Recognition of a Bradyrhizobium helix-turn-helix protein by a nanobody

The surface covered by this nanobody, on a helix-turn-helix protein from Bradyrhizobium, consisted mainly of two helical segments and the short loop between them. One helix offered basic side chains and a leucine, the other a cluster of acidic residues. All structures and binding outcomes described here were computed, and none was tested experimentally.

Target sequence: MRPRKPAYTLRLLARNVRERRLRKSWTQYDLADETGLRQALVSQVEAEKANPTLRSLHRIASALGVQVAELLLPQGTVLARGTKPAARGGGKKSTKKAGSPAKSRPR

Starting nanobody: QVQLVESGGGLVQPGGSLRLSCAASGFTISDRVMSWVRQAPGEGFEWVSSITENGNVYDGDSAKGRFTTSRDDAKNTLYLQMSNLQPEDTGVYYCATGGPGSGGGRRASWGQGTQVTVSS

Modelled complex:
């Protein structure tokens, strides 16, 4: 299997971050505030323009309630350590996602 | 205080249409990401759509091609226009936001919901 190109990984990251943020009904500013990152970095990640550090990825994953690996894999990928599958990701405008957003009453 | 009140649900036949409304008070909806979420009987919550502060709409699988999310900033009201409704669209529909709450933290705020029932 050929290694993924960086652009493909950046696209997965952008889509996963956006969908999970929108499921919490957070603005990009809300996510930046929760992570302690600059809003510009969050915006660039979602625009497929950033190369964030591993530490930044961990902050984003923690704020979104997921593991870093979930942000870097296709939606619905099941991780060996019992991480629940993510719903299918958003994308550009008018994207679709299964599952409840962050405002859902169950955790 | 943040308050969200959903309305416009009802009983409709398959293929029918409904327009849901969510009246917001205590905050300006164009400052927030606003979302529609639904819960079918005996199931968990499903994200339907979100509209960002800039007006961009993102749809979940259930909404694509059939539902249109919009807002009226002058009325501080979120809308969900549903068309070609099917029995699997039956459930309680909630509007929600995750921005700052009255207590200063980030807490999900959502209304009591409005029932949509699609049955022949």
């Amino acid at each position: 299997m050929r290694p993924r190109k960086p652009a493909y990984t950046l696209r997965l990251l952008a889509r996963n971050v956006r969908e999970r943020r929108l499921r919490k009904s957070w603005t990009q500013y809300d996510l930046a505030d929760e992570t302690g990152l600059r809003q510009a970095l969050v915006s660039q990640v979602e625009a497929e323009k950033a190369n964030p550090t591993l530490r930044s990825l961990h902050r984003i994953a923690s704020a979104l309630g997921v593991q870093v690996a979930e942000l870097l894999l296709p939606q619905g990928t099941v991780l060996a350590r019992g991480t629940k599958p993510a719903a299918r990701g958003g994308g550009k405008k008018s994207t679709k996602k299964a599952g409840s957003p962050a405002k859902s009453r169950p955790r | 205080q943040v308050q969200l009140v959903e309305s416009g649900g009802g009983l409709v036949q398959p293929g029918g249409s409904l327009r849901l409304s969510c009246a917001a008070s205590g905050f300006t909806i164009s400052d927030r990401v606003m979302s529609w979420v639904r819960q079918a009987p005996g199931e968990g919550f499903e994200w339907v759509s979100s509209i960002t502060e800039n007006g961009n709409v993102y749809d979940g699988d259930s909404a694509k091609g059939r539902f249109t999310t919009s807002r009226d900033d002058a009325k501080n009201t979120l809308y969900l226009q549903m068309s070609n409704l099917q029995p699997e669209d039956t459930g309680v529909y909630y509007c929600a936001t995750g921005g700052p709450g009255s207590g200063g933290g980030r807490r999900a705020s959502w209304g009591q919901g409005t029932q949509v029932t699609v049955s022949s």

In the starting model, binder V33 lay against target L22 and the loop residues S25, W26 and T27, while binder S35 and G98 hydrogen-bonded to that loop. Binder W47, S50 and Y58 met the basic helix, and R106 faced the acidic one. Each variant was made from, and compared with, the best design so far, called the baseline.

1. Incorporating V57L, Y58H and R106F was predicted to reduce affinity sharply. In the baseline, Y58 in CDR2 rested on target R18 and L22, R106 in CDR3 formed salt bridges with target D30, D33 and E34, and V57 made no steady contact. The variant could not be placed reliably. Lost charge pairing was a plausible cause, although no replacement was isolated.

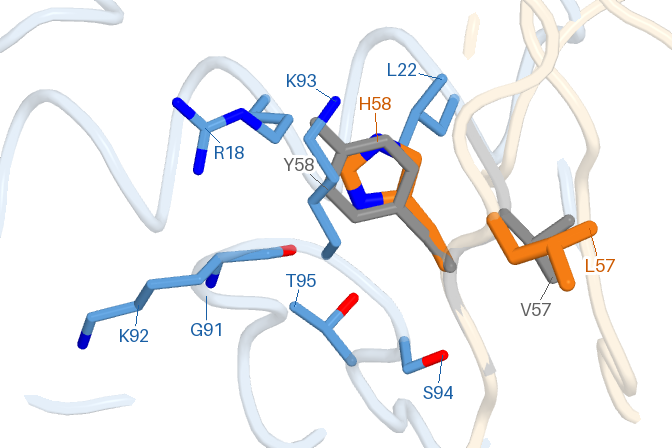
Y58H and V57L are overlaid on the earlier pose near target R18 and L22, with old side chains gray, new ones orange and target residues blue. In every panel, a dashed line is a polar contact in that particular model; the text goes by what most predictions agree on, which may be fewer bonds.

2. Computed against the baseline, D31K, A96H and G104K were positive for binding, and all three were carried forward. Where A96 in CDR3 had only grazed target S25, H96 hydrogen-bonded to it through both backbone and side chain and leaned on target K24. Position 31 still only brushed target T27, and 104 remained unengaged. The histidine seemed the likeliest contributor, though it was not tested alone and the pose shifted.

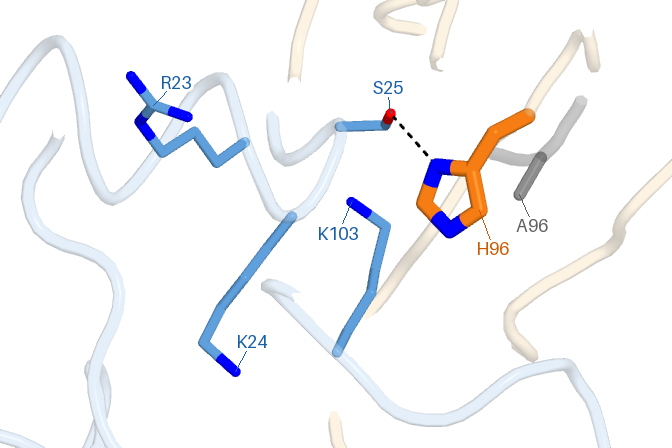
A96H is shown with target R23, K24 and S25.

3. When introduced into this binder, H96D impaired predicted binding. The aspartate kept a hydrogen bond to target S25 and paired with R105 in the target's tail, but lost the K24 packing and the backbone bond to S25. The new salt bridge apparently could not replace the histidine's fit.

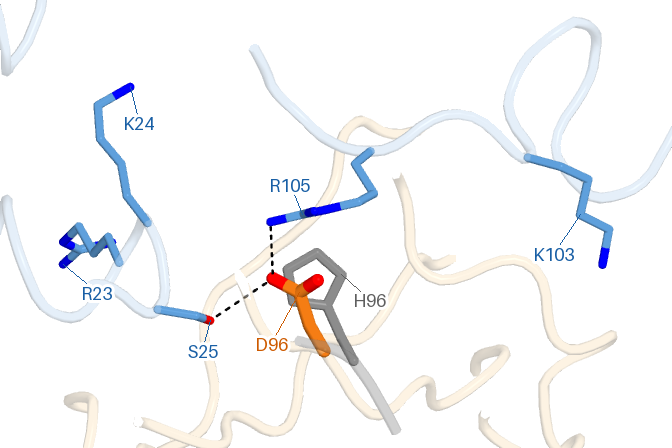
H96D is shown with target K24, S25 and R105.

4. Incorporating S35G, Y58S and G101Y was expected to lower affinity greatly. Removing the CDR1 hydroxyl at 35 erased hydrogen bonds to target S25 and the L22 backbone, while the small S58 gave up the tyrosine's packing against target R18 and L22. Y101 gained contact with target D33, seemingly too little to compensate.

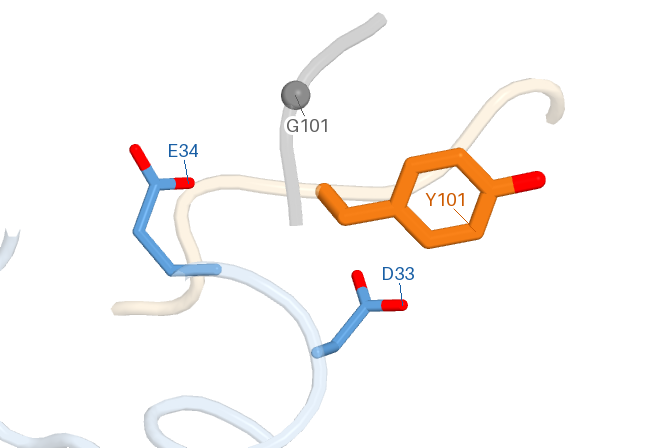
G101Y is shown beside target D33 and E34.

5. Relative to the baseline, R32H with G101R was computed to favor binding, and both were retained. R101 gave a previously unengaged CDR3 position a salt bridge to target D33, whereas position 32 still only skimmed target T27. As the pose adjusted, binder G98 and G99 gained backbone hydrogen bonds with target K24 and S25, respectively. Charge complementarity and fuller backbone pairing may both have helped.

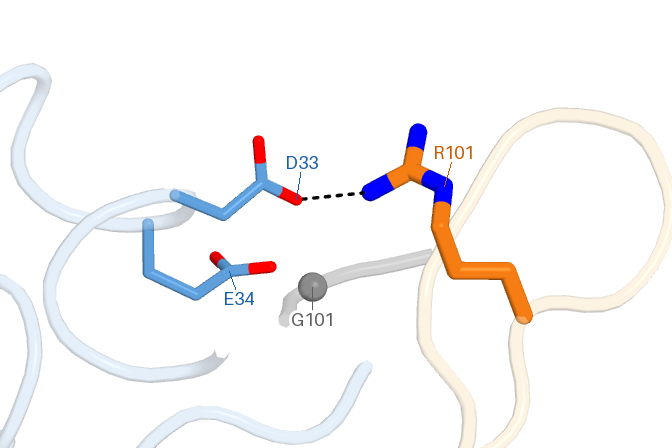
G101R is shown near target D33 and E34, with the old binder overlaid on the new pose.

6. When introduced together, S50K, G98F and R106F severely impaired modeled binding, leaving no dependable pose. S50 in CDR2 had bonded to the backbone of target L22, G98 to target K24, S25 and W26, and R106 to the acidic cluster. Crowding at the two small residues and loss of the arginine's charge were all possible causes.

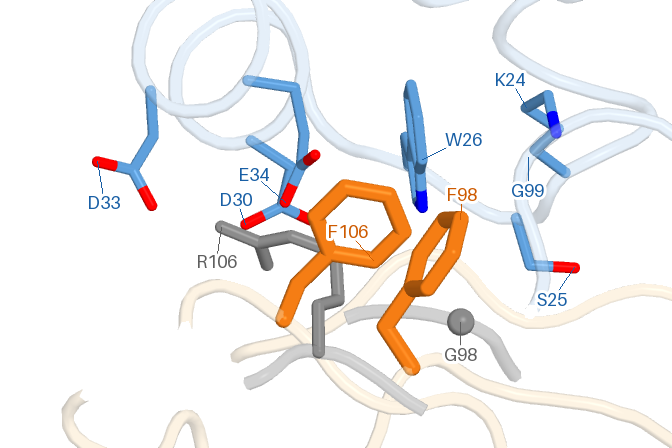
R106F and G98F are overlaid on the earlier pose near target S25, W26, D30, D33 and E34.

7. Incorporating G98L, G99Y and R106M was predicted to weaken affinity greatly. Both glycines had paired with the target backbone, and methionine, though long like arginine, offered no charge to target D30, D33 and E34. No reliable complex emerged, so the individual effects remained unresolved.

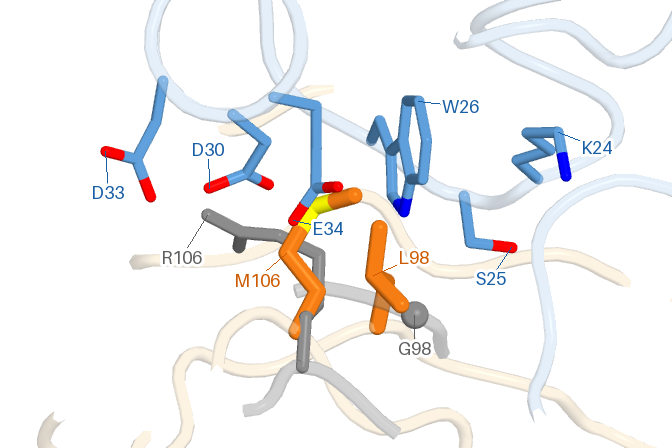
R106M and G98L are overlaid on the earlier pose beside target K24, S25, W26 and D30.

8. Computed against the baseline, G98E alone was strongly negative for binding. The glycine had held its backbone against target K24, S25 and W26, whereas the variant found no convincing placement. Glutamate may have been both awkward to accommodate and repelled by the nearby acidic helix.

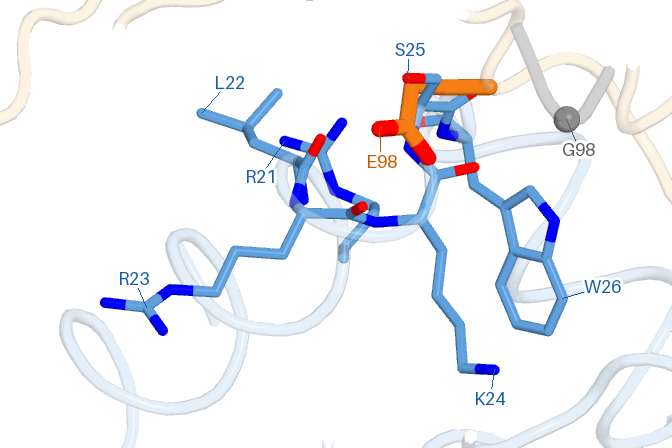
G98E is overlaid on the earlier pose near target K24, S25 and W26.

9. When placed in this binder, G98V left predicted binding about the same and was not kept. Valine packed against target W26 in place of the glycine's hydrogen bonds. Binder G99 lost its bond to target S25, and H96 its contact with target K24, but R106 gained a bond to the target D30 backbone. These exchanges appeared to balance.

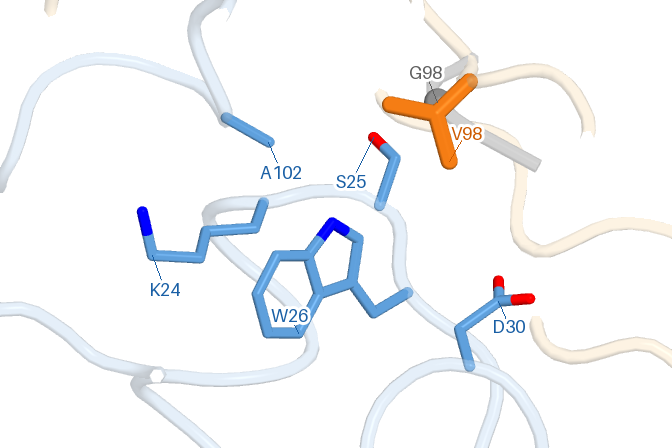
G98V is shown with target K24, S25, W26 and D30, with the old binder overlaid on the new pose.

10. Incorporating I29F was predicted to boost affinity, and this variant became the baseline. Neither side chain at this CDR1 position touched the target steadily, so the contacts did not explain the gain. The pose shifted, perhaps through altered packing within the nanobody.

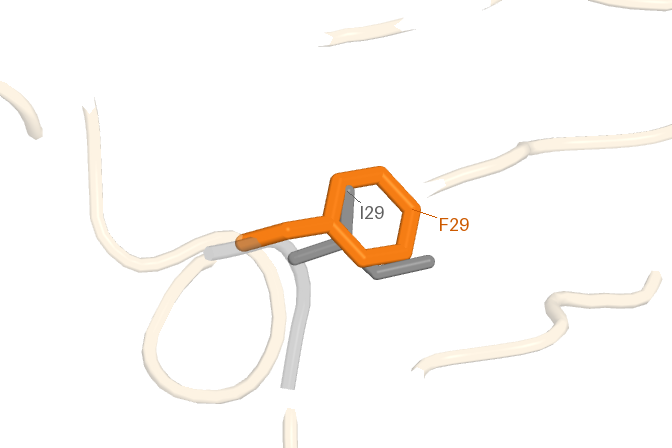
I29F is shown with no target residue close enough to be drawn.

11. Compared with the new baseline, G98D was computed to be negative for binding. Aspartate lay against target W26, but the backbone bonds of binder positions 98 and 99 disappeared. Unlike valine, it also brought a negative charge close to target D30, which probably added repulsion.

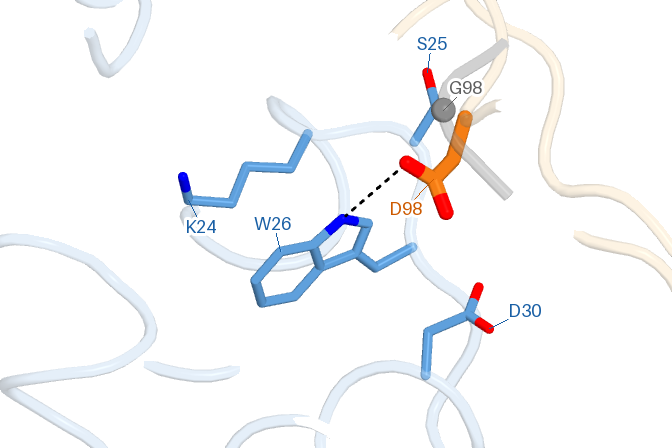
G98D is shown near target W26 and D30, with the old binder overlaid on the new pose.

12. When introduced together, K31T, R106W and A108Y impaired predicted binding. W106 retained packing against target W26 and D30 but formed no salt bridges, and binder G98 and G99 lost bonds to the target loop. Y108 reached target S104 and R105, while position 31 stayed marginal. Aromatic contact seemed a poor substitute for charge pairing.

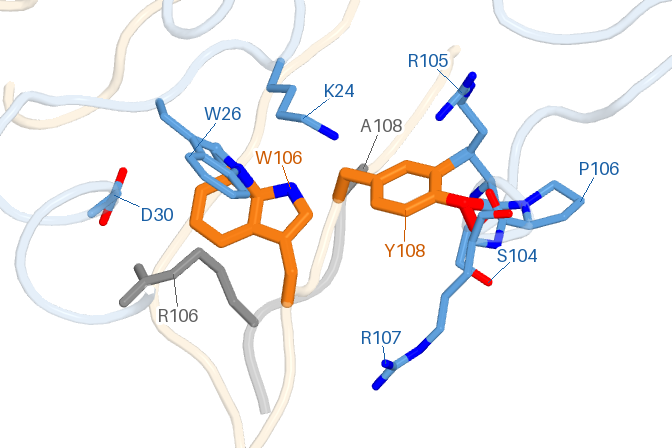
R106W and A108Y are shown with target W26, D30, S104 and R105.

13. Incorporating G98Q and G99R was expected to reduce affinity. Q98 lay against target S25 and W26 and hydrogen-bonded to the latter, but R99 found no steady partner. Both positions lost their pairing with the target backbone, which the new side-chain contacts apparently failed to offset.

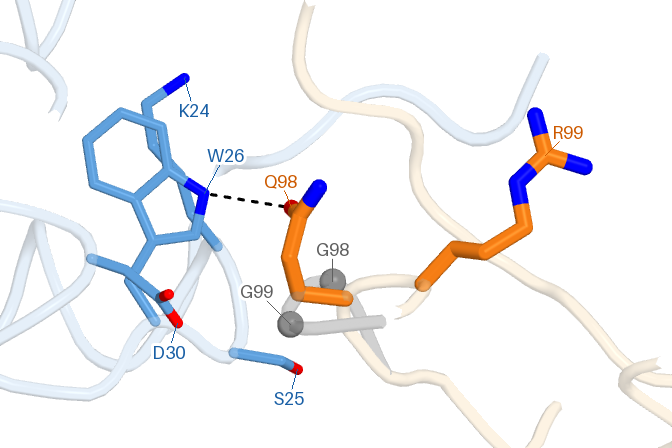
G98Q and G99R are shown near target S25 and W26, with the old binder overlaid on the new pose.

14. Computed against the baseline, H96L was unfavorable for binding. Leucine only grazed target K24 and S25, and neither it nor binder G99 hydrogen-bonded to S25. Taken with alanine and aspartate, it suggested that this site suited a residue able both to pack and to hydrogen-bond.

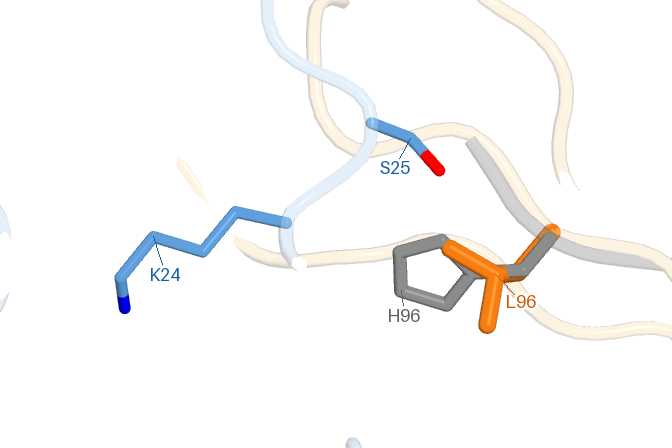
H96L is shown beside target K24 and S25, with the old binder overlaid on the new pose.

15. When introduced into this binder, Y58E and R106N greatly impaired modeled binding. E58 kept contact with target L22 and formed a salt bridge with target R18. The short, neutral N106, however, left target W26 and the acidic cluster altogether, and binder G98 and G99 lost bonds to the target loop. These losses probably outweighed the new ion pair.

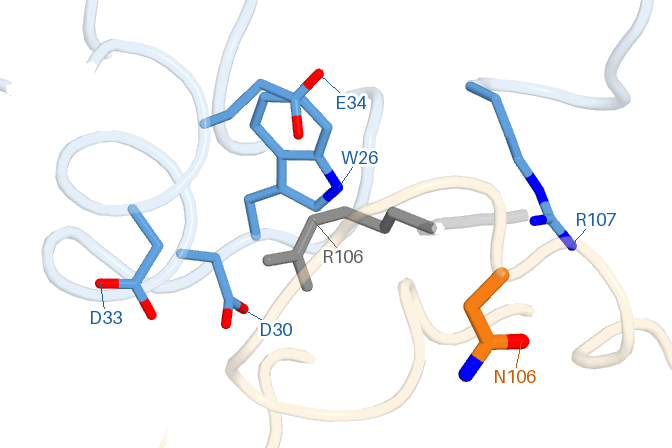
R106N is shown with target W26, D30, D33, E34 and R107.

16. Incorporating S35L, S50G and H96R was predicted to cut affinity sharply. The original side chains had formed a hydrogen-bond network with target S25 and the L22 backbone, and the variant gave no trustworthy pose. Removing both hydroxyls and placing an arginine near target K24 could each have contributed.

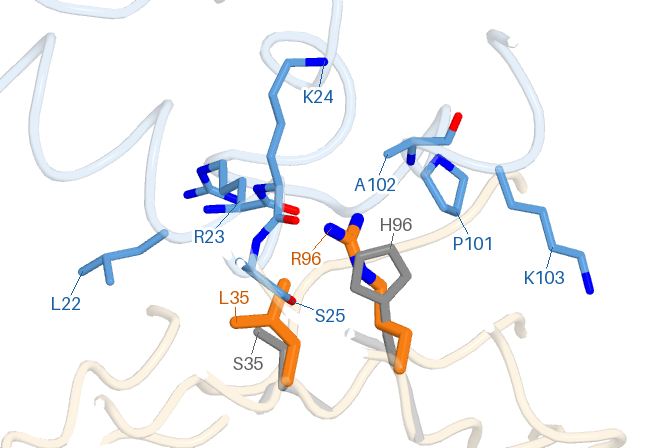
H96R and S35L are overlaid on the earlier pose near target L22, R23, K24 and S25.

17. Set against the baseline, G98Q alone was computed to be negative for binding. Glutamine rested on target W26, and the backbone bonds at binder positions 98 and 99 vanished. Valine had lost the same bonds without penalty, so a compact nonpolar group may have compensated better than this flexible polar one.

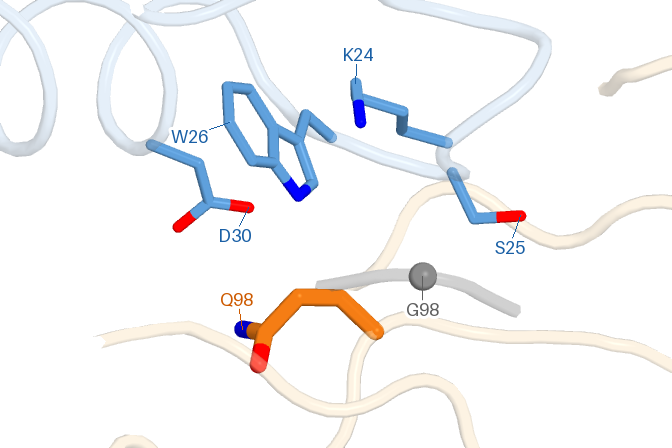
G98Q is shown with target K24, S25, W26 and D30.

18. When introduced together, S35G, R107P and A108S severely impaired predicted binding. G35 again lacked the serine's bonds to target L22 and S25, and binder G98, G99 and R106 lost contacts with the target loop. Binder positions 107 and 108 had little or no target contact before or after, although proline might have distorted CDR3.

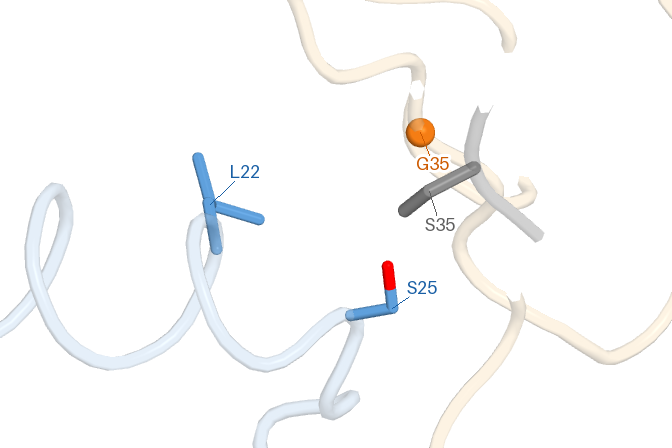
S35G is shown beside target L22 and S25.

The best design was variant 10, which carried I29F, D31K, R32H, A96H, G101R and G104K. Its interface was modeled with confidence, and its predicted binding was far better than that of the starting nanobody.

Final nanobody: QVQLVESGGGLVQPGGSLRLSCAASGFTFSKHVMSWVRQAPGEGFEWVSSITENGNVYDGDSAKGRFTTSRDDAKNTLYLQMSNLQPEDTGVYYCHTGGPRSGKGRRASWGQGTQVTVSS

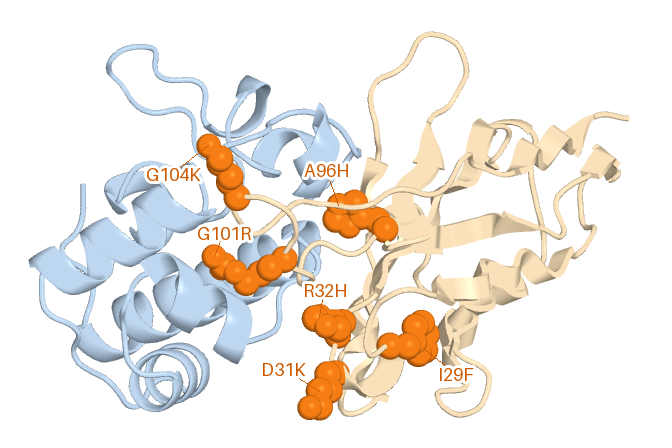
The final complex is shown with the target pale blue, the binder pale orange and side chains that differ from the start as orange spheres.

The predictions favored a binder that hydrogen-bonded closely around target S25 and presented positive charge to target D30, D33 and E34. Small hydroxyl side chains at binder positions 35 and 50, histidine at 96 and glycines at 98 and 99 served the first purpose, and arginines at 101 and 106 the second. Binder V33, W47 and Y58 supplied nonpolar or aromatic packing over the loop and basic helix, while phenylalanine at 29 was preferred without steady target contact. Only positions 29, 96 and 98 were varied alone, so the other assignments were less certain.

The models disfavored acidic residues or glutamine at 98, where valine was tolerated, and aspartate or leucine at 96. Every combination that removed binder S35, S50, Y58 or R106 also lowered predicted binding, and new contacts with the target's tail did not make up for losses at the central loop and acidic helix.